The target is the Simiate-like protein from Centruroides, a genus of scorpions, and the sequence shown may be only one domain of it: MVDAVDFESVLRSKRILNDLPTVTERYFDGRYVKEIQGKLAEEYVLFHSNRICVITLAPMHPILTEKKTVTSVDFKIGEVSRLQNQVSGKWKRGGQQLKQHSQLCEIHCNDNSVYAVYSCVYGRLVEVNENLLEKPHLLTEKTWSEGYIAIVLPPLGSSDVQKNALK
The starting binder is a minibinder of 78 residues: SRMSNIMALVLALVAKFQPESKDEEDRVDDLMEDLMDAETEEEQLPVMEAIADTIDKFAPDDPELQEIVRQIRELFAQ

A model of the two together, with the target as the first chain:
């Protein structure tokens, strides 16, 4: 019982990689981003059908490897709130413009550490995961499913280009 | 393809560009918004060329950016 959690932590990279391919590989092509402009990212960009991207934490993110408890996720970036992102129509027009280094949120942990999360891709913000406001534990317990951070829509025809530029 | 290669270089160019003023940042941001709003490759191409020309003007002494601009222009010339 107790040793299952610690044992899983020791085998983390191998176990997580094996879990990721089962569902995510069938529907998404994942790309790992270690840094953005010299700053820690440790993020995964999940590309779906050459259209949308899902942004979440990579398996080696310190929040996951050090087993931190997330206390809050803050989507306000200076004067901009990623929660006030207005998109309309089936083409998601009007969403906030994102550069690779655009910050999506800050993650606050129980040890007072704070981690910035970046878009990693050029695109329009489709949405952020508002469930993380009330259920921040999803970020660590369901990182690659219910605990995703954001969905981004790249420029027309750019998904393959951006996917191939990462890793 | 030629289109995919131009897109890759334009995105790399914008990612590496460090504007020296708010005016420079806003000008490139407006062009990137136009690129994201374009619905066809025919709409995208003139915007991508404008991005290269704009960053060429703003960063004439940056050798890395100038090499990317040169490669973009070669692809447009084909």
């Amino acid at each position: 019982m107790v040793d299952a959690v610690d044992f899983e932590s020791v085998l983390r990279s191998k176990r997580i990689l094996n879990d990721l391919p089962t569902v995510t590989e069938r529907y998404f092509d994942g790309r790992y981003v270690k840094e953005i402009q010299g700053k820690l990212a440790e993020e995964y960009v999940l590309f779906h059908s050459n259209r949308i991207c899902v942004i979440t934490l990579a398996p080696m993110h310190p929040i996951l490897t050090e087993k931190k408890t997330v206390t809050s996720v803050d989507f306000k970036i200076g004067e901009v709130s990623r929660l006030q992102n207005q998109v309309s129509g089936k083409w998601k027009r009007g969403g906030q413009q994102l550069k690779q280094h655009s910050q999506l949120c800050e993650i606050h942990c129980n040890d007072n550490s704070v981690y910035a999360v970046y878009s990693c891709v050029y695109g329009r913000l489709v949405e952020v995961n508002e469930n993380l406001l009330e259920k921040p534990h999803l970020l660590t317990e369901k990182t690659w499913s219910e605990g995703y951070i954001a969905i981004v829509l790249p420029p027309l025809g750019s998904s393959d280009v951006q996917k191939n530029a990462l890793k | 393809s030629r289109m995919s290669n131009i897109m890759a270089l334009v995105l790399a160019l914008v990612a590496k560009f460090q504007p020296e003023s708010k005016d420079e940042e806003d000008r490139v941001d407006d062009l990137m918004e136009d690129l994201m709003d374009a619905e066809t490759e025919e709409e995208q191409l003139p915007v991508m060329e404008a991005i290269a020309d704009t960053i060429d003007k703003f960063a004439p002494d940056d050798p890395e950016l100038q090499e990317i601009v040169r490669q973009i222009r070669e692809l447009f010339a084909q």

The binding site on the target combines three kinds of surface. A helix offers Ser158, Val161 and Gln162; a strand offers Gly123 and Arg124; loops supply Arg93, Gln97, Leu98, Lys99, Tyr122, Pro155, Leu156 and Gly157. It is partly greasy and partly basic.

The starting binder meets it mainly with two helices. On helix 1, Met7 lies against Ser158, Leu11 against Tyr122 and Gln162, and Val14 against Tyr122, while the backbone of Ala15 hydrogen-bonds to Tyr122. On helix 2, Glu25 and Asp29 form salt bridges with Lys99, Asp37 forms one with Arg124, Met32 rests on Tyr122, and Met36 covers Gln97, Tyr122, Gly123, Arg124 and Pro155. Glu39, in the loop that follows, pairs with Arg93. Gln44, on helix 3, touches Leu156 and hydrogen-bonds to its backbone.

Structures and binding effects alike are computed, the effects coming from how a structure prediction model rates each interface; nothing here is measured.

What happens if helix 2 loses an acid through Asp29Gly? The candidate is predicted to bind worse than the starting design, which stays the best design so far. Asp29 forms a salt bridge with the target's Lys99. Glycine has no side chain to carry a charge, so the loss of that pairing is a likely reason. The model finds no reliable placement for the variant, so its new contacts can't be read.

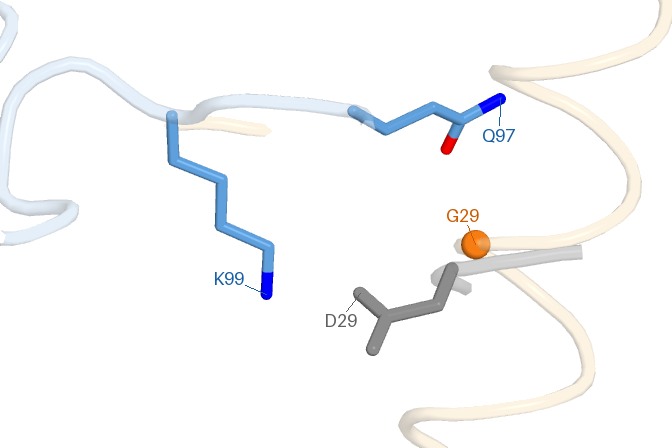
Asp29Gly beside the target's Gln97 and Lys99, with the old side chain in gray, the new one in orange and the target's residues in blue. The close-ups each come from a single predicted structure, whose polar contacts are dashed; the discussion ignores those that don't recur across predictions.

What do Leu11Thr, Glu33Tyr and Asp37Glu do together? Predicted affinity falls, and the swaps are dropped. Leu11 sits against the target's Tyr122 and Gln162, Glu33 only grazes Gln97 and Arg124, and Asp37 pairs with Arg124. Threonine is smaller and more polar than leucine, which may weaken the greasy contact. Still, three swaps arrive at once, the new pose is uncertain, and no single one can be blamed.

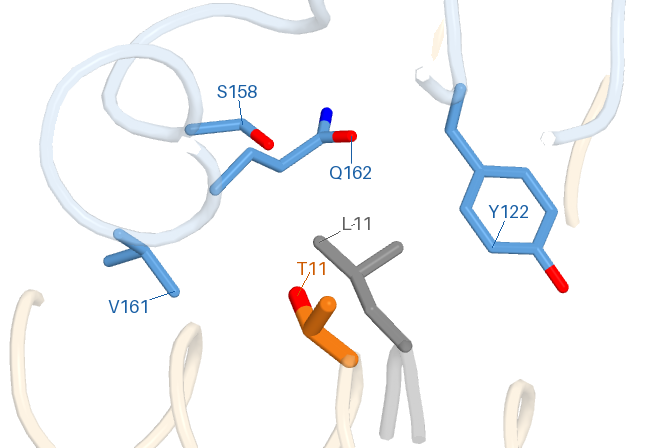
Leu11Thr with the target's Tyr122, Ser158, Val161 and Gln162.

Can helix 1 take Met3Phe together with Ala15Gly? This pair is predicted to destabilize the complex, so the starting design remains the best. Met3 has no steady contact with the target, while Ala15 uses its backbone to hydrogen-bond to Tyr122. Glycine still has that backbone, but it makes helices more flexible, which may be the cost. The variant's pose is too uncertain to confirm this, or to separate the two swaps.

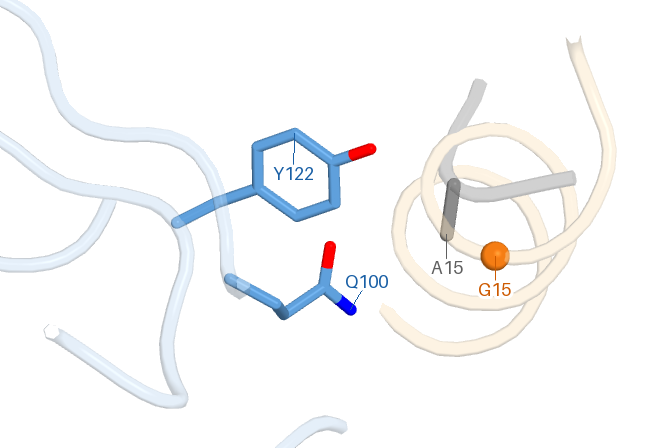
Ala15Gly laid onto the earlier design's pose, with the target's Gln100 and Tyr122.

What if Leu11 becomes an acid, Leu11Glu? The swap is predicted to be severely damaging, and it is not kept. Leucine lies against the target's Tyr122 and Gln162, and here it is the only residue changed, so the effect belongs to this position. The probable reason is that a charged side chain is a poor replacement for a greasy one in this contact. No dependable new pose emerges.

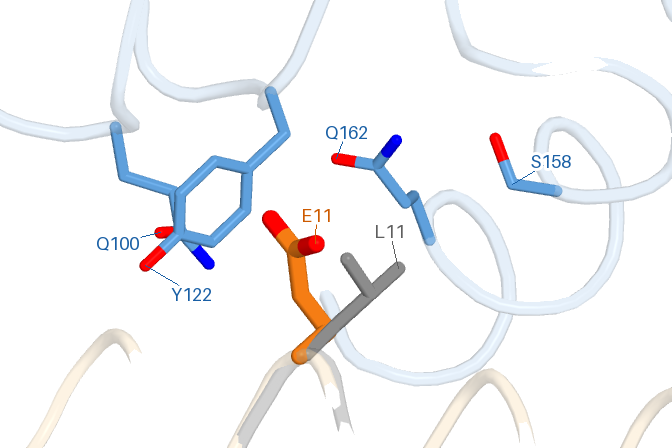
Leu11Glu laid onto the earlier design's pose, with the target's Gln100, Tyr122, Ser158 and Gln162.

How does the same helix fare with Met7Asp and Leu11Gly? Far worse, by prediction, and the best design so far is unchanged. Met7 rests on the target's Ser158 and Leu11 on Tyr122 and Gln162. One swap puts a charge where there was a greasy side chain, and the other removes the side chain altogether, so a loss of greasy contact is the likely trouble. How the damage divides between them is unknown, as the model doesn't settle on a pose.

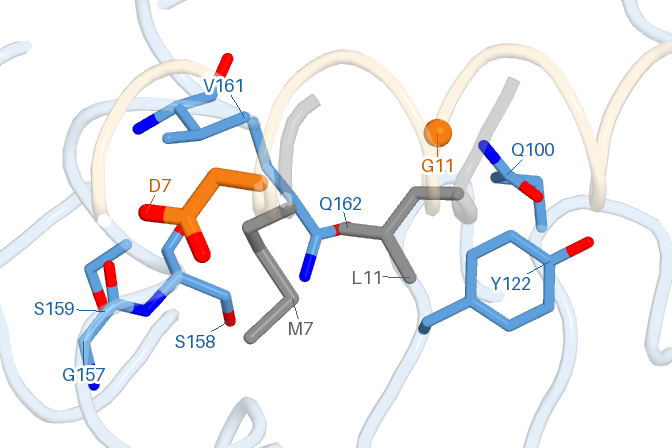
Met7Asp and Leu11Gly laid onto the earlier design's pose, with the target's Gln100, Tyr122, Gly157, Ser158, Ser159, Val161 and Gln162.

Do Asp29Glu, Asp37Leu and Ala38Ile improve the end of helix 2 and the loop after it? The trio is predicted to bind much more weakly, and none of it is carried forward. Asp29 pairs with the target's Lys99, Asp37 pairs with Arg124, and Ala38 just brushes Leu156. Asp29Glu keeps its negative charge; Asp37Leu gives one up opposite an arginine, which makes it a reasonable suspect. With three swaps and no trustworthy pose, it is no more than that.

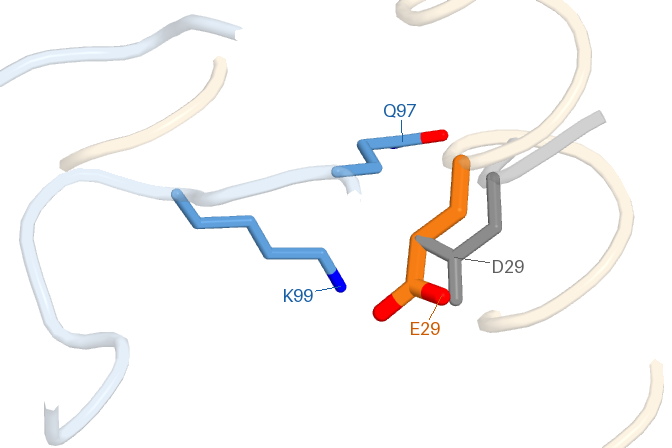
Asp29Glu laid onto the earlier design's pose, with the target's Gln97 and Lys99.

Would an aromatic ring serve better on helix 3, as in Gln44Tyr? Predicted affinity drops, and glutamine stays. Its side chain hydrogen-bonds to the backbone of the target's Leu156 and also lies against that residue. Tyrosine is bulkier and lacks glutamine's amide group, so it may not fit the same role. This swap is tested alone, so the loss can be assigned to it, though the new contacts remain unclear.

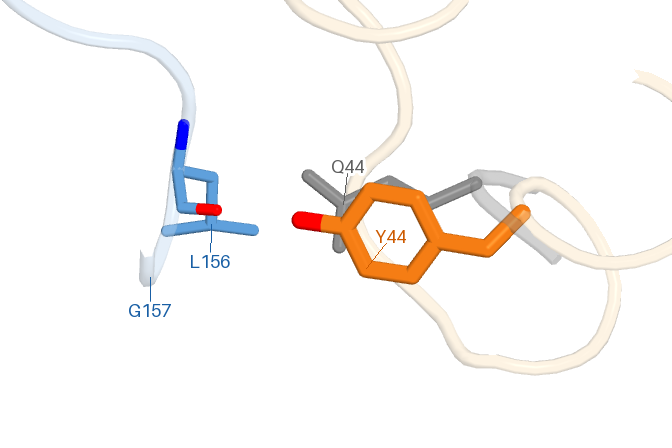
Gln44Tyr laid onto the earlier design's pose, with the target's Leu156 and Gly157.

Does a shorter acid matter at the start of helix 2, in Glu25Asp? Hardly: the swap is predicted to be tolerated, with binding about the same, and the best design so far keeps Glu25. Both side chains form a salt bridge with the target's Lys99, and the preserved charge probably explains the small effect. Elsewhere, Met36 gains contact with Pro154 and loses it with Gln97.

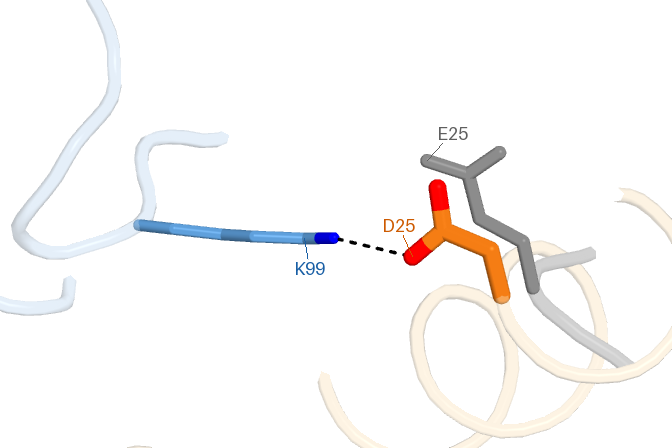
Glu25Asp beside the target's Lys99.

What if Met3Phe and Ala15Gly are tried again, now with Glu33Asp? This candidate is predicted to bind more tightly and becomes the best design so far, carrying all three swaps forward. Glu33 only grazed the target; Asp33 hydrogen-bonds to Gln97, forms a salt bridge with Arg124, and adds a hydrogen bond from its backbone to Arg124. Phe3 now rests on Gly157, Gly15 keeps the backbone hydrogen bond to Tyr122, and Glu39 gains packing against Arg93. Since the first two swaps lose without the third, Glu33Asp makes the difference in their company, probably by placing its charge better for Arg124.

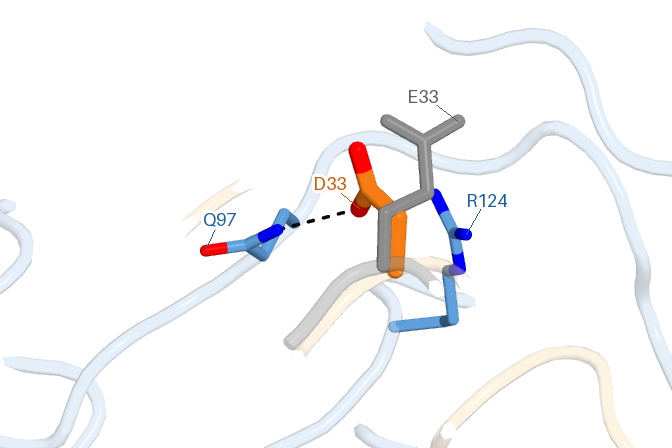
Glu33Asp with the target's Gln97 and Arg124.

Can Glu42Asp, on helix 3, matter at all? It is predicted to be advantageous, and Asp42 joins the best design so far. Yet neither the old side chain nor the new one has a steady contact with the target, and both carry the same charge. The contacts don't explain the gain.

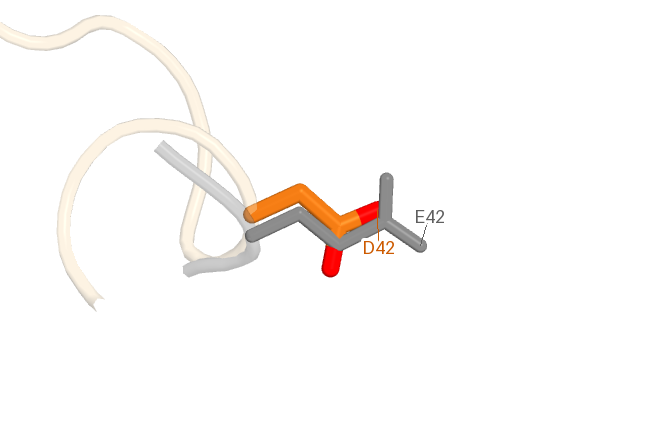
Glu42Asp, with no target residue close enough to be drawn.

How do Met36Phe and Glu39Lys do together? They are predicted to destabilize the complex strongly, and both are left out. Met36 spans the target's Gln97, Tyr122, Gly123, Arg124 and Pro155, while Glu39 touches Trp91 and Arg93 and forms a salt bridge with Arg93. Lysine would set a positive charge near that arginine, a likely source of repulsion. The part played by phenylalanine can't be separated, and the model gives no firm pose.

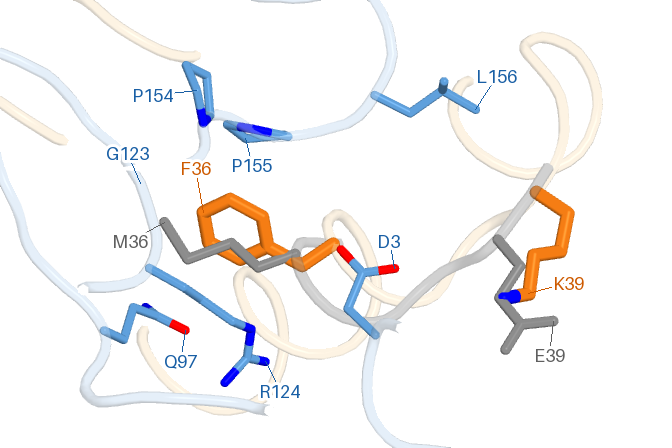
Met36Phe and Glu39Lys with the target's Asp3, Gln97, Gly123, Arg124, Pro154, Pro155 and Leu156.

What follows from Leu11Lys, Asp33Asn and Met36Leu? A large predicted loss of affinity, so the best design so far stands. Leu11 touches Tyr122 and Gln162; Asp33 bonds to Gln97 and Arg124; Met36 covers the broad patch from Gln97 to Pro155. Asparagine is neutral and can't keep a salt bridge with Arg124, while lysine brings a charge to a greasy contact. Either could contribute, but the three aren't separated and the new pose is unclear.

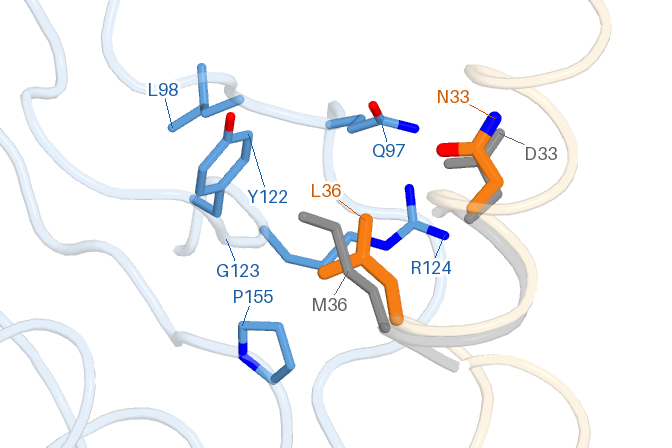
Asp33Asn and Met36Leu laid onto the earlier design's pose, with the target's Gln97, Leu98, Tyr122, Gly123, Arg124 and Pro155.

Can helix 2 give up two acids, through Glu25Gln and Asp37His? The pair is predicted to be highly damaging and isn't adopted. Glu25 forms a salt bridge with the target's Lys99, and Asp37 forms one with Arg124. Glutamine is neutral and histidine is not an acid, so the loss of negative charge facing two basic residues is the likely reason. The swaps' shares can't be told apart, and the variant's contacts are not resolved.

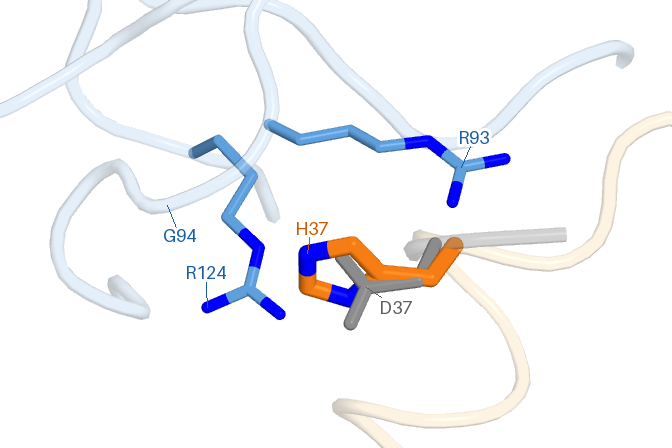
Asp37His laid onto the earlier design's pose, with the target's Arg93, Gly94 and Arg124.

What do Ser4Thr and Arg27Gln bring? Predicted affinity rises, and both swaps enter the best design so far. Position 4 only skims the target's Val161 before and after, and position 27 has no steady contact either way. The contacts therefore don't account for the gain, nor do they show which swap matters.

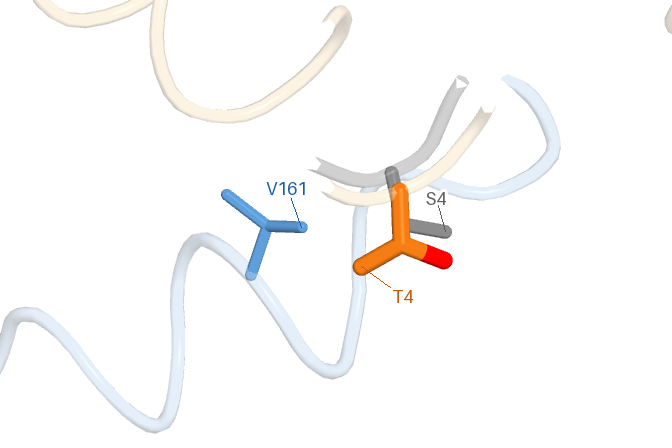
Ser4Thr beside the target's Val161.

Do Val14Leu, Glu25Asp and Leu35Met refine the fit? No: the candidate is predicted to bind far more weakly, and all three are set aside. Leu14 still lies against Tyr122 and adds a backbone hydrogen bond to it, Asp25 keeps the salt bridge with Lys99, and Met35, like Leu35, only skims Pro155. Leu11 gains Val161 and Met36 gains Pro154, but Met36 loses Gln97 and Tyr122. That loss may contribute, though it seems small for so large a drop. Glu25Asp changed little when alone in the starting design, which points suspicion at the other two without proving it.

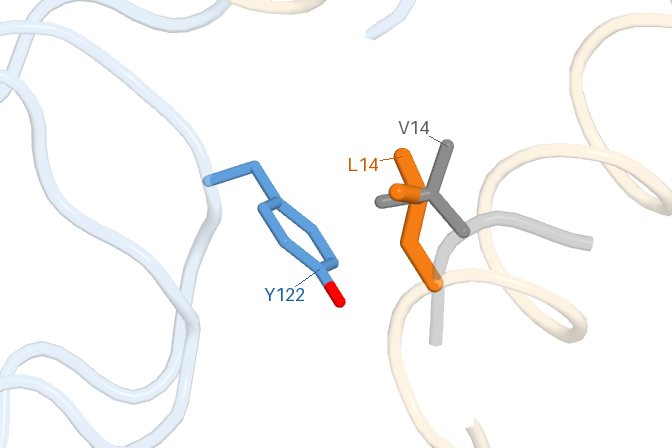
Val14Leu beside the target's Tyr122.

The best design overall is therefore the one carrying Met3Phe, Ser4Thr, Ala15Gly, Arg27Gln, Glu33Asp and Glu42Asp, and it is predicted to bind far more tightly than the start: SRFTNIMALVLALVGKFQPESKDEEDQVDDLMDDLMDAETEDEQLPVMEAIADTIDKFAPDDPELQEIVRQIRELFAQ

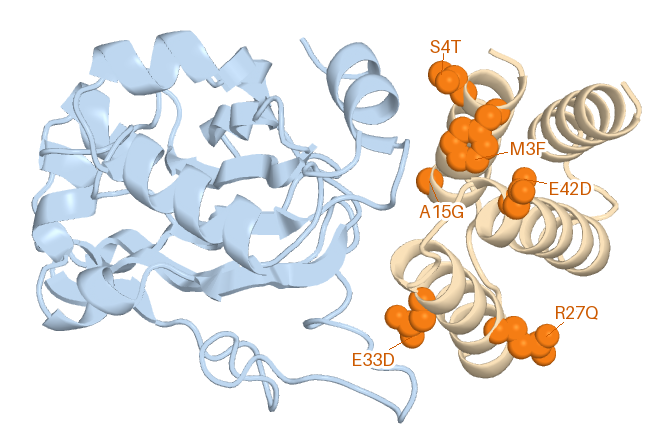
The whole final complex, with the target in pale blue, the binder in pale orange and the side chains that differ from the start as orange spheres.

What does this target want from a binder? For its greasy side, the predictions favor uncharged, greasy side chains on helix 1: Met7 against Ser158 and Val161, Leu11 against Gln162, and Val14 against Tyr122. Position 11 is the clearest case, because glutamate alone is heavily penalized there, and every group containing a threonine, glycine or lysine at that position also loses. Phe3 adds contact with Gly157, but its swap helps only in a group that includes Asp33.

For the basic side, they favor acids along helix 2. Glu25 and Asp29 face Lys99, Asp33 faces Arg124, and Asp37 reaches Arg93 and Arg124. Position 25 accepts either acid when changed alone in the starting design, whereas removing the side chain at 29 costs affinity. At 33, aspartate serves better than glutamate alongside Phe3 and Gly15. At 37, every replacement tried sits in a losing group, so keeping aspartate is prudent rather than proven.

Between these regions, Met36 covers a wide patch, and both groups that replace it lose heavily. Gln44 suits the backbone of Leu156 better than tyrosine does. The things to avoid are charge at position 11, the loss of acids facing Lys99 and Arg124, and, more tentatively, a positive charge near Arg93. Some predicted gains, such as Glu42Asp, come from positions that don't touch the target, so the contacts are a guide and not a full account.